# A minibinder interface for a GNAT superfamily N-acetyltransferase

The target was a GNAT superfamily N-acetyltransferase from Micromonosporaceae.

Target sequence: MNGSSTPRPRRATLDDVRSVVYLLELMHDENATARDTGPEDAALLAEILAQTGRELLVIEDPDGRVAGTVDVVITRNLSRNRSPWAIVENLVVRPEERGRGYGRALMEEAARIATAAGCYKIQLVSNNARREAHGLYRSLGFNADVSGFRRYLSPVRHY

Starting minibinder: SSLSNEEKERKLRRLLETLREALERLRRRGRRGAEPDPDEDRQVFRDVIEAVELIYELDSPDSRKRELLRELAAVDREIQELREAARQ

Predicted complex (target, then binder):
């Protein structure tokens, strides 16, 4: 059967914990290998899944494997006629699955969710070195007309 | 912890049953348009966490643990969907 169409992203569930952890590690180390997850990982995922305004999405490849993820935070707001706004973090697709439209599908679903929640904007900050991703964001209607500023508050290398 | 593997499995089964009962209560509250109950929401979360811990503590093959986690995930997913719908 011809099963090559890109499926629609879905919300993560607790049984995605290993896949999601692996994908997030790939963001920081392209040579990461899947590790066994522990109860701490699953408990944190359970907390995230119960968090109001948090939408952790995954997308499956045709074989049912999780190929990518994105995290959407919807923030309540007293400004803009009390319209919320959304922040996107942690967009990642497995390297061997890139070029198949998964990143686009994830971002389109994030935008749909944000729109349905009444958000007046959806925003992200992207490393300047990620030029292919910037092309995707522009094609989805993101503007780069503002400066993004980022300050690291803790020593992340202490892993 | 100090529970036997058999006791852990029985406790896990009771937790899953409790969560399914909570899911049914949430379905009824949604149909009536009732307000969320924060105490029930907190108890559901504690039950999910305890179930996760028991699954990882079981002396069972990884395939069995994944099966149990899928079962728990299915119940939790429905609960979260109902909570999300009630937010509207």

Every structure and outcome here came from a model's prediction, and none from an experiment.

## Target A42 and the face of binder helix 3

Round 1 combined V52L in binder helix 2 with E84R in helix 3. V52 had rested against target A42, while E84 sat near another negative side chain, target E55. Swapping in the pair was predicted to make a much stronger binder, and it became the running best.

L52 still met A42. R84 formed a salt bridge with E55 and lay against target R11, despite their shared positive charge. Replacing repulsion with attraction probably helped, and leucine may have filled the space over the small alanine better, but neither substitution was tested alone.

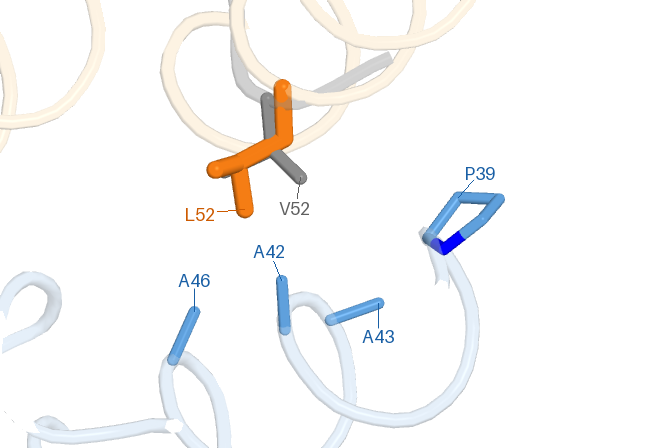
V52L beside target P39, A42, A43 and A46, with the old side chain in gray, the new one in orange and target residues in blue. Each close-up shows one of several predicted models, with close polar atoms joined by dashes; the text goes by what most predictions agree on, which may be fewer bonds.

Round 2 tried D76H in helix 3, where the aspartate had touched target L14. The predicted effect on binding was an impairment, so D76 stayed. Histidine reached both L14 and target L49, and binder R87 gained a hydrogen bond to target T52. These added contacts did not explain the loss.

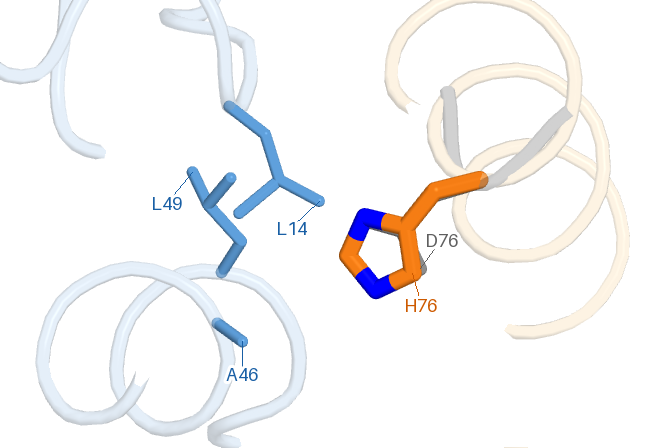
D76H with target L14, A46 and L49.

Round 3 made A73V at a helix 3 alanine lying against target L14 and D15. The computed verdict was greatly reduced binding, and the running best was kept. The model could not place this variant reliably on the target. A likely reason was that the helix passed too close to the target here to fit a branched side chain.

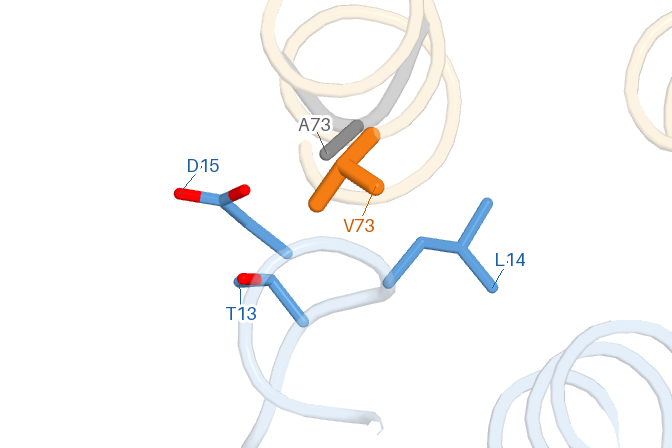
A73V laid onto the earlier design's pose, near target T13, L14 and D15.

Round 4 tested R84Y, replacing the arginine that touched target R11 and paired with target E55. The modelled consequence was weakened binding, so R84 remained. Tyrosine contacted both residues and hydrogen-bonded to R11, but could not form the salt bridge. That suggested a positive charge was worth more here than an aromatic ring and its hydrogen bond.

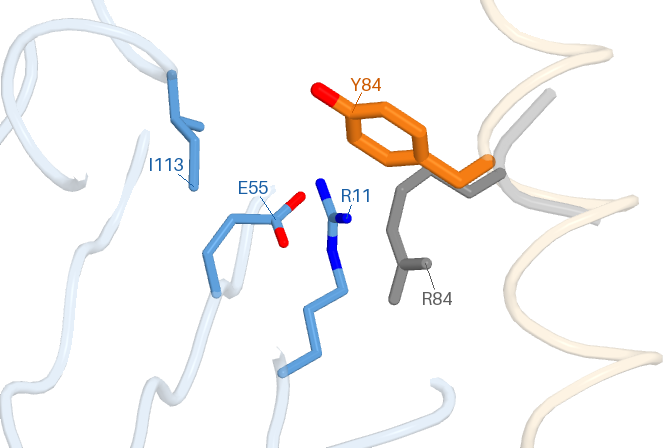
R84Y with target R11, E55 and I113.

## Target P39 and the stretch from T13 to D15

Round 5 introduced E53Y at a helix 2 position that had made no consistent contact with the target. Swapping in tyrosine was expected to give a stronger binder, and it joined the running best. Y53 settled against target P39. Aromatic rings often stack well on proline, which plausibly turned an idle position into a useful one.

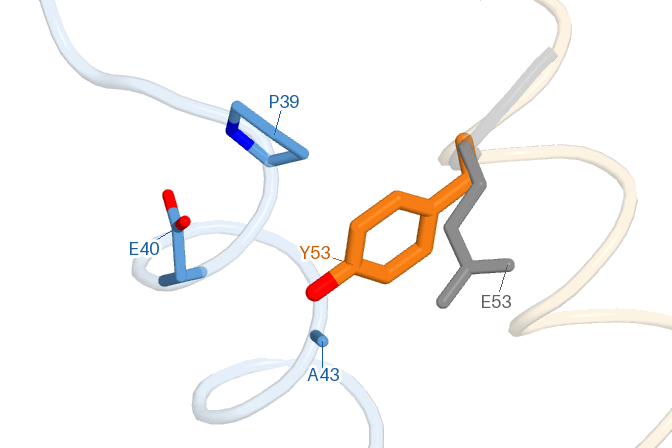
E53Y near target P39, E40 and A43.

Round 6 paired A73S with R77Q in helix 3. A73 had touched target L14 and D15, and R77 had leaned on target T13. For predicted binding, the pair was a probable wash, and neither was kept.

S73 hydrogen-bonded to T13 and to the backbone of L14 and D15, while Q77 still met T13 and binder L69 lost its contact with D15. Serine was apparently small enough to fit, although its new bonds may only have repaid the cost of taking a hydroxyl out of water.

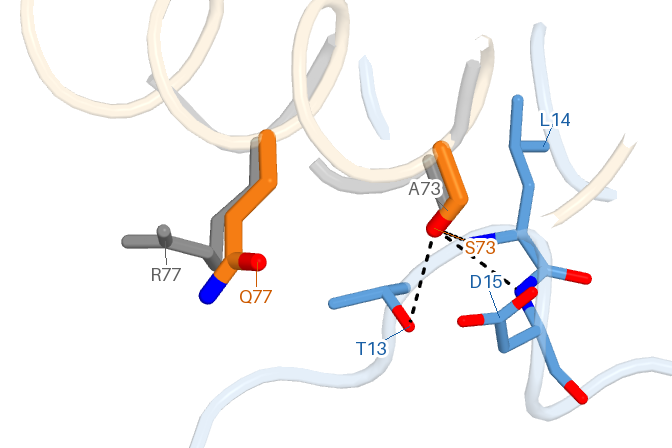
A73S and R77Q with target T13, L14 and D15.

Round 7 combined A73S with D76H, at two positions that had both contacted target L14. The predicted verdict was essentially unchanged binding, leaving the running best as it was.

S73 again bonded to the backbone of target L14 and D15, and H76 touched L14 and target L49, while binder Q80 lost L49. Serine might have offset the histidine penalty from round 2, but the binder had also gained Y53 since then, so the comparison was imperfect.

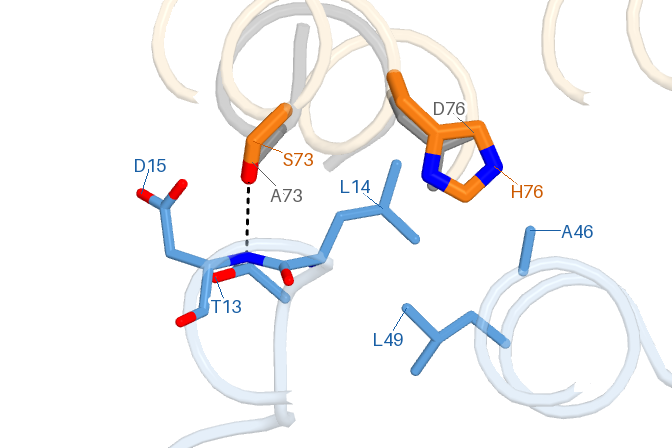
A73S and D76H with target T13, L14, D15, A46 and L49.

## Along the target helix from P39 to A50

Round 8 made F45W and R77N. F45, in helix 2, had covered target A46 and E47, and R77 had touched target T13. The computed consequence was weaker binding, and both were dropped.

W45 only grazed target A46, E47 and A50, while N77 kept T13. Binder R70 gained a salt bridge to target D15, and binder Q80 lost target L49. The bulky indole perhaps sat poorly on this helix, though shortening residue 77 could also have contributed.

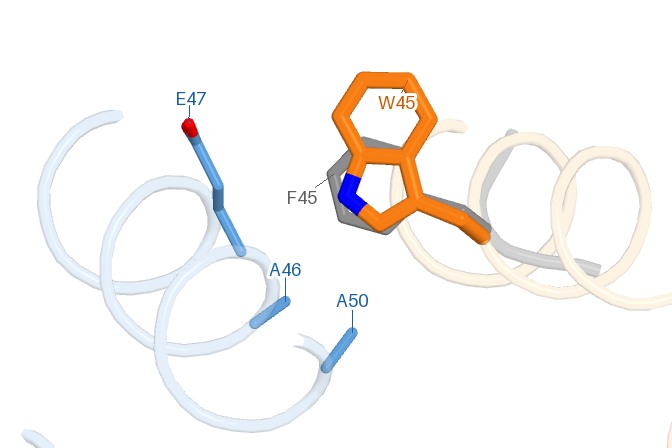
F45W beside target A46, E47 and A50.

Round 9 tried Y56T in helix 2, where tyrosine had spanned target G38, P39 and A42. Swapping in threonine was predicted to leave a far weaker binder, so Y56 stayed. No dependable bound arrangement emerged. The short, branched side chain presumably could not replace the ring's broad cover over the start of the target helix.

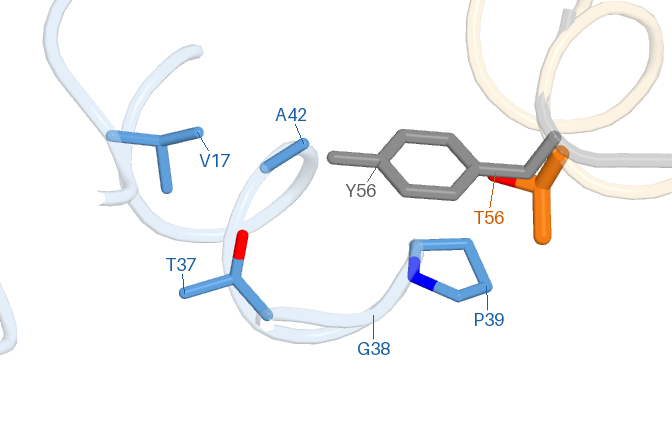
Y56T laid onto the earlier design's pose, with target V17, T37, G38, P39 and A42.

Round 10 combined F45L with L69F. F45 had contacted target A46 and E47, and L69, in helix 3, had contacted target D15. The prediction for this pair on the target was an improvement, and both entered the running best.

L45 added target A50 to the old contacts, and F69 bridged target L14 and A42. Meanwhile binder Y56, L72 and A73 lost contact with target A42, L14 and D15, respectively. Leucine may have suited the shallow alanine surface, and phenylalanine may have filled a hydrophobic gap, but their contributions could not be separated.

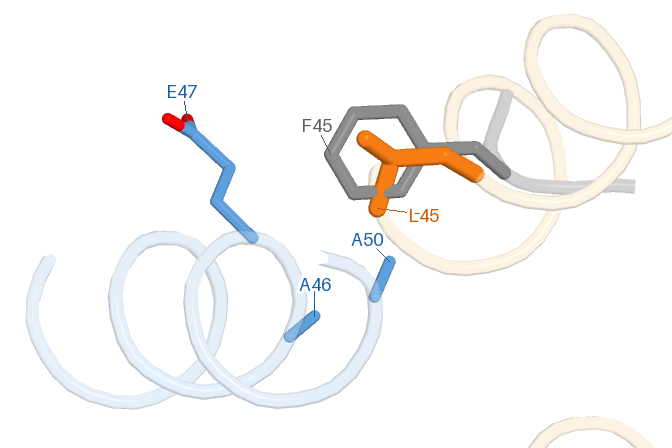
F45L beside target A46, E47 and A50.

Round 11 tested I49M in helix 2 and R87S at the end of helix 3. I49 had sat on target A43, and R87 on target T52. The modelled verdict was sharply reduced binding, and neither was retained. M49 still reached A43, but S87 had no lasting contact. Losing T52 was one plausible cause, and methionine's greater flexibility was another.

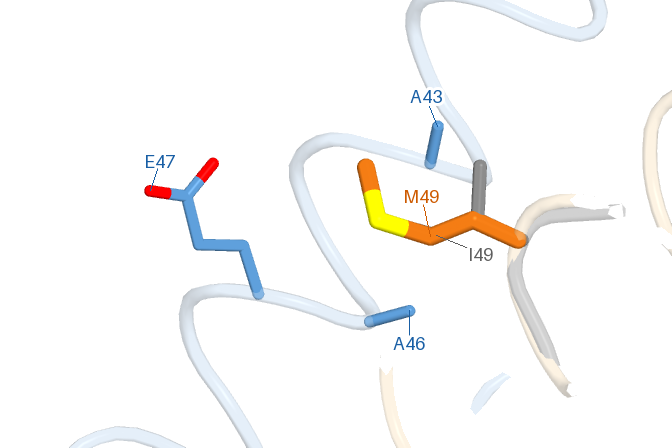
I49M with target A43, A46 and E47.

## The binder's helix 2 leucines and helix 3 arginines

Round 12 paired L52M with R84S. L52 had touched target A42, while R84 lay against target R11, by now without its salt bridge to target E55. The predicted consequence was much weaker binding, so the running best held. The variant could not be docked with confidence, leaving no contacts to show whether the flexible methionine, the short serine or both were responsible.

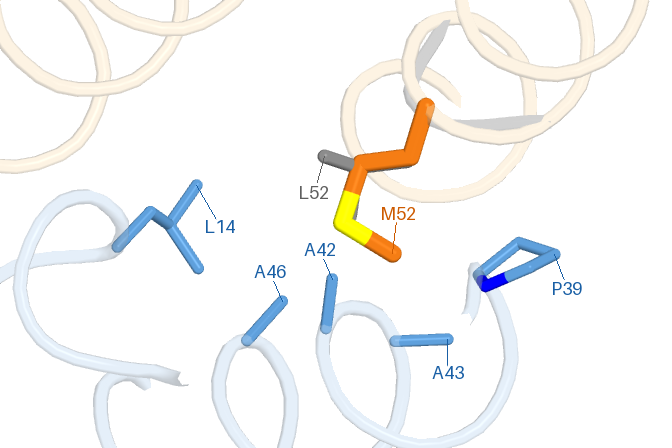
L52M laid onto the earlier design's pose, among target L14, P39, A42, A43 and A46.

Round 13 made L52A and R77M, whose original side chains had met target A42 and T13, respectively. Swapping them in was expected to give a weaker binder, and they were discarded.

A52 scarcely reached A42, whereas M77 kept T13. Binder F69 and A73 picked up target D15, and binder L72 regained target L14. Those gains apparently did not make up for the lost bulk at 52, although a cost from R77M remained possible.

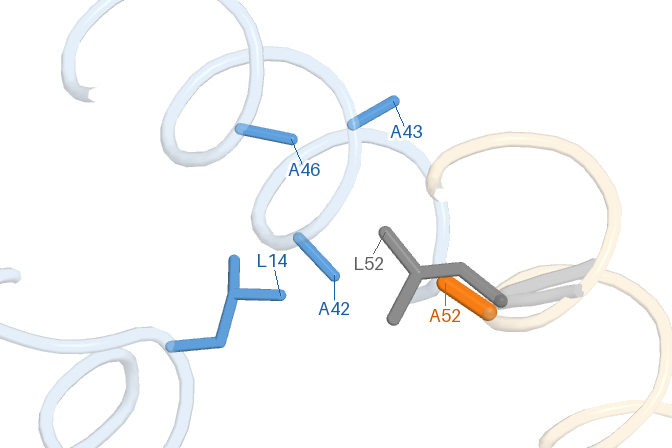
L52A with target L14, A42, A43 and A46.

Round 14 combined L45F with R70E. L45 had covered target A46, E47 and A50, while R70, in helix 3, only brushed target D15. The computed effect on binding was a large impairment, and both were rejected.

F45 kept only E47, E70 remained at the fringe of D15, and binder Y56 regained target A42. Poorer packing at 45 and charge repulsion between E70 and D15 could each have contributed.

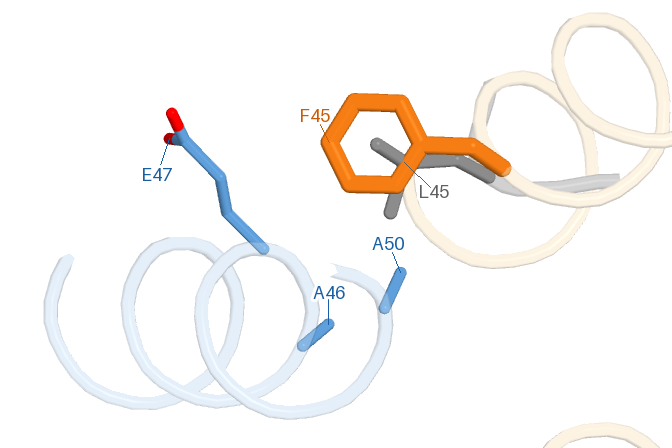
L45F beside target A46, E47 and A50.

Round 15 tried R70K alone, at that same glancing contact with target D15. The predicted verdict was roughly unchanged binding, so R70 stayed. Lysine touched D15 just as lightly, suggesting that either positive side chain could serve.

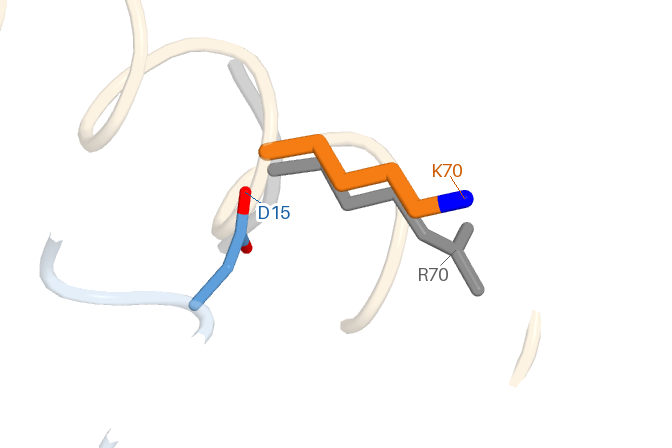
R70K near target D15.

## The whole interface

The best design overall came from round 10 and carried F45L, V52L, E53Y, L69F and E84R. Its interface was confidently modelled, and its predicted binding was far better than that of the starting design.

Final minibinder: SSLSNEEKERKLRRLLETLREALERLRRRGRRGAEPDPDEDRQVLRDVIEALYLIYELDSPDSRKRELFRELAAVDREIQELRRAARQ

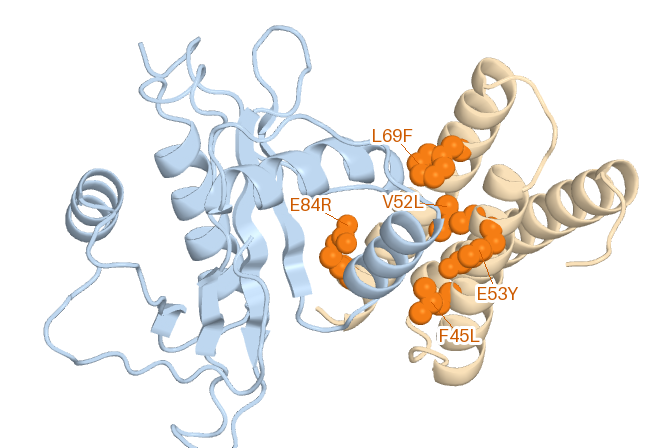
The final complex, with the target in pale blue, the binder in pale orange and side chains that differ from the start as orange spheres.

On binder helix 2, the predictions favored medium-sized aliphatic side chains, L45, I49 and L52, along the target's alanine-rich helix, with aromatic Y53 and Y56 around target P39. On helix 3, they favored F69 between target L14 and A42, a small alanine or serine at 73, and D76 beside L14. Positive side chains suited binder positions 70 and 84, near target D15 and E55. Binder R77, Q80, R83 and R87 completed the interface at target T13, L49, A50 and T52.

The clearest things to avoid, each tested alone, were valine at 73 and threonine at 56, followed by tyrosine at 84 and histidine at 76. With less certainty, because they came in pairs, the predictions also disfavored large aromatics at 45, methionine at 49 or 52, alanine at 52, a negative charge at 70, and trimming R84 or R87 to serine.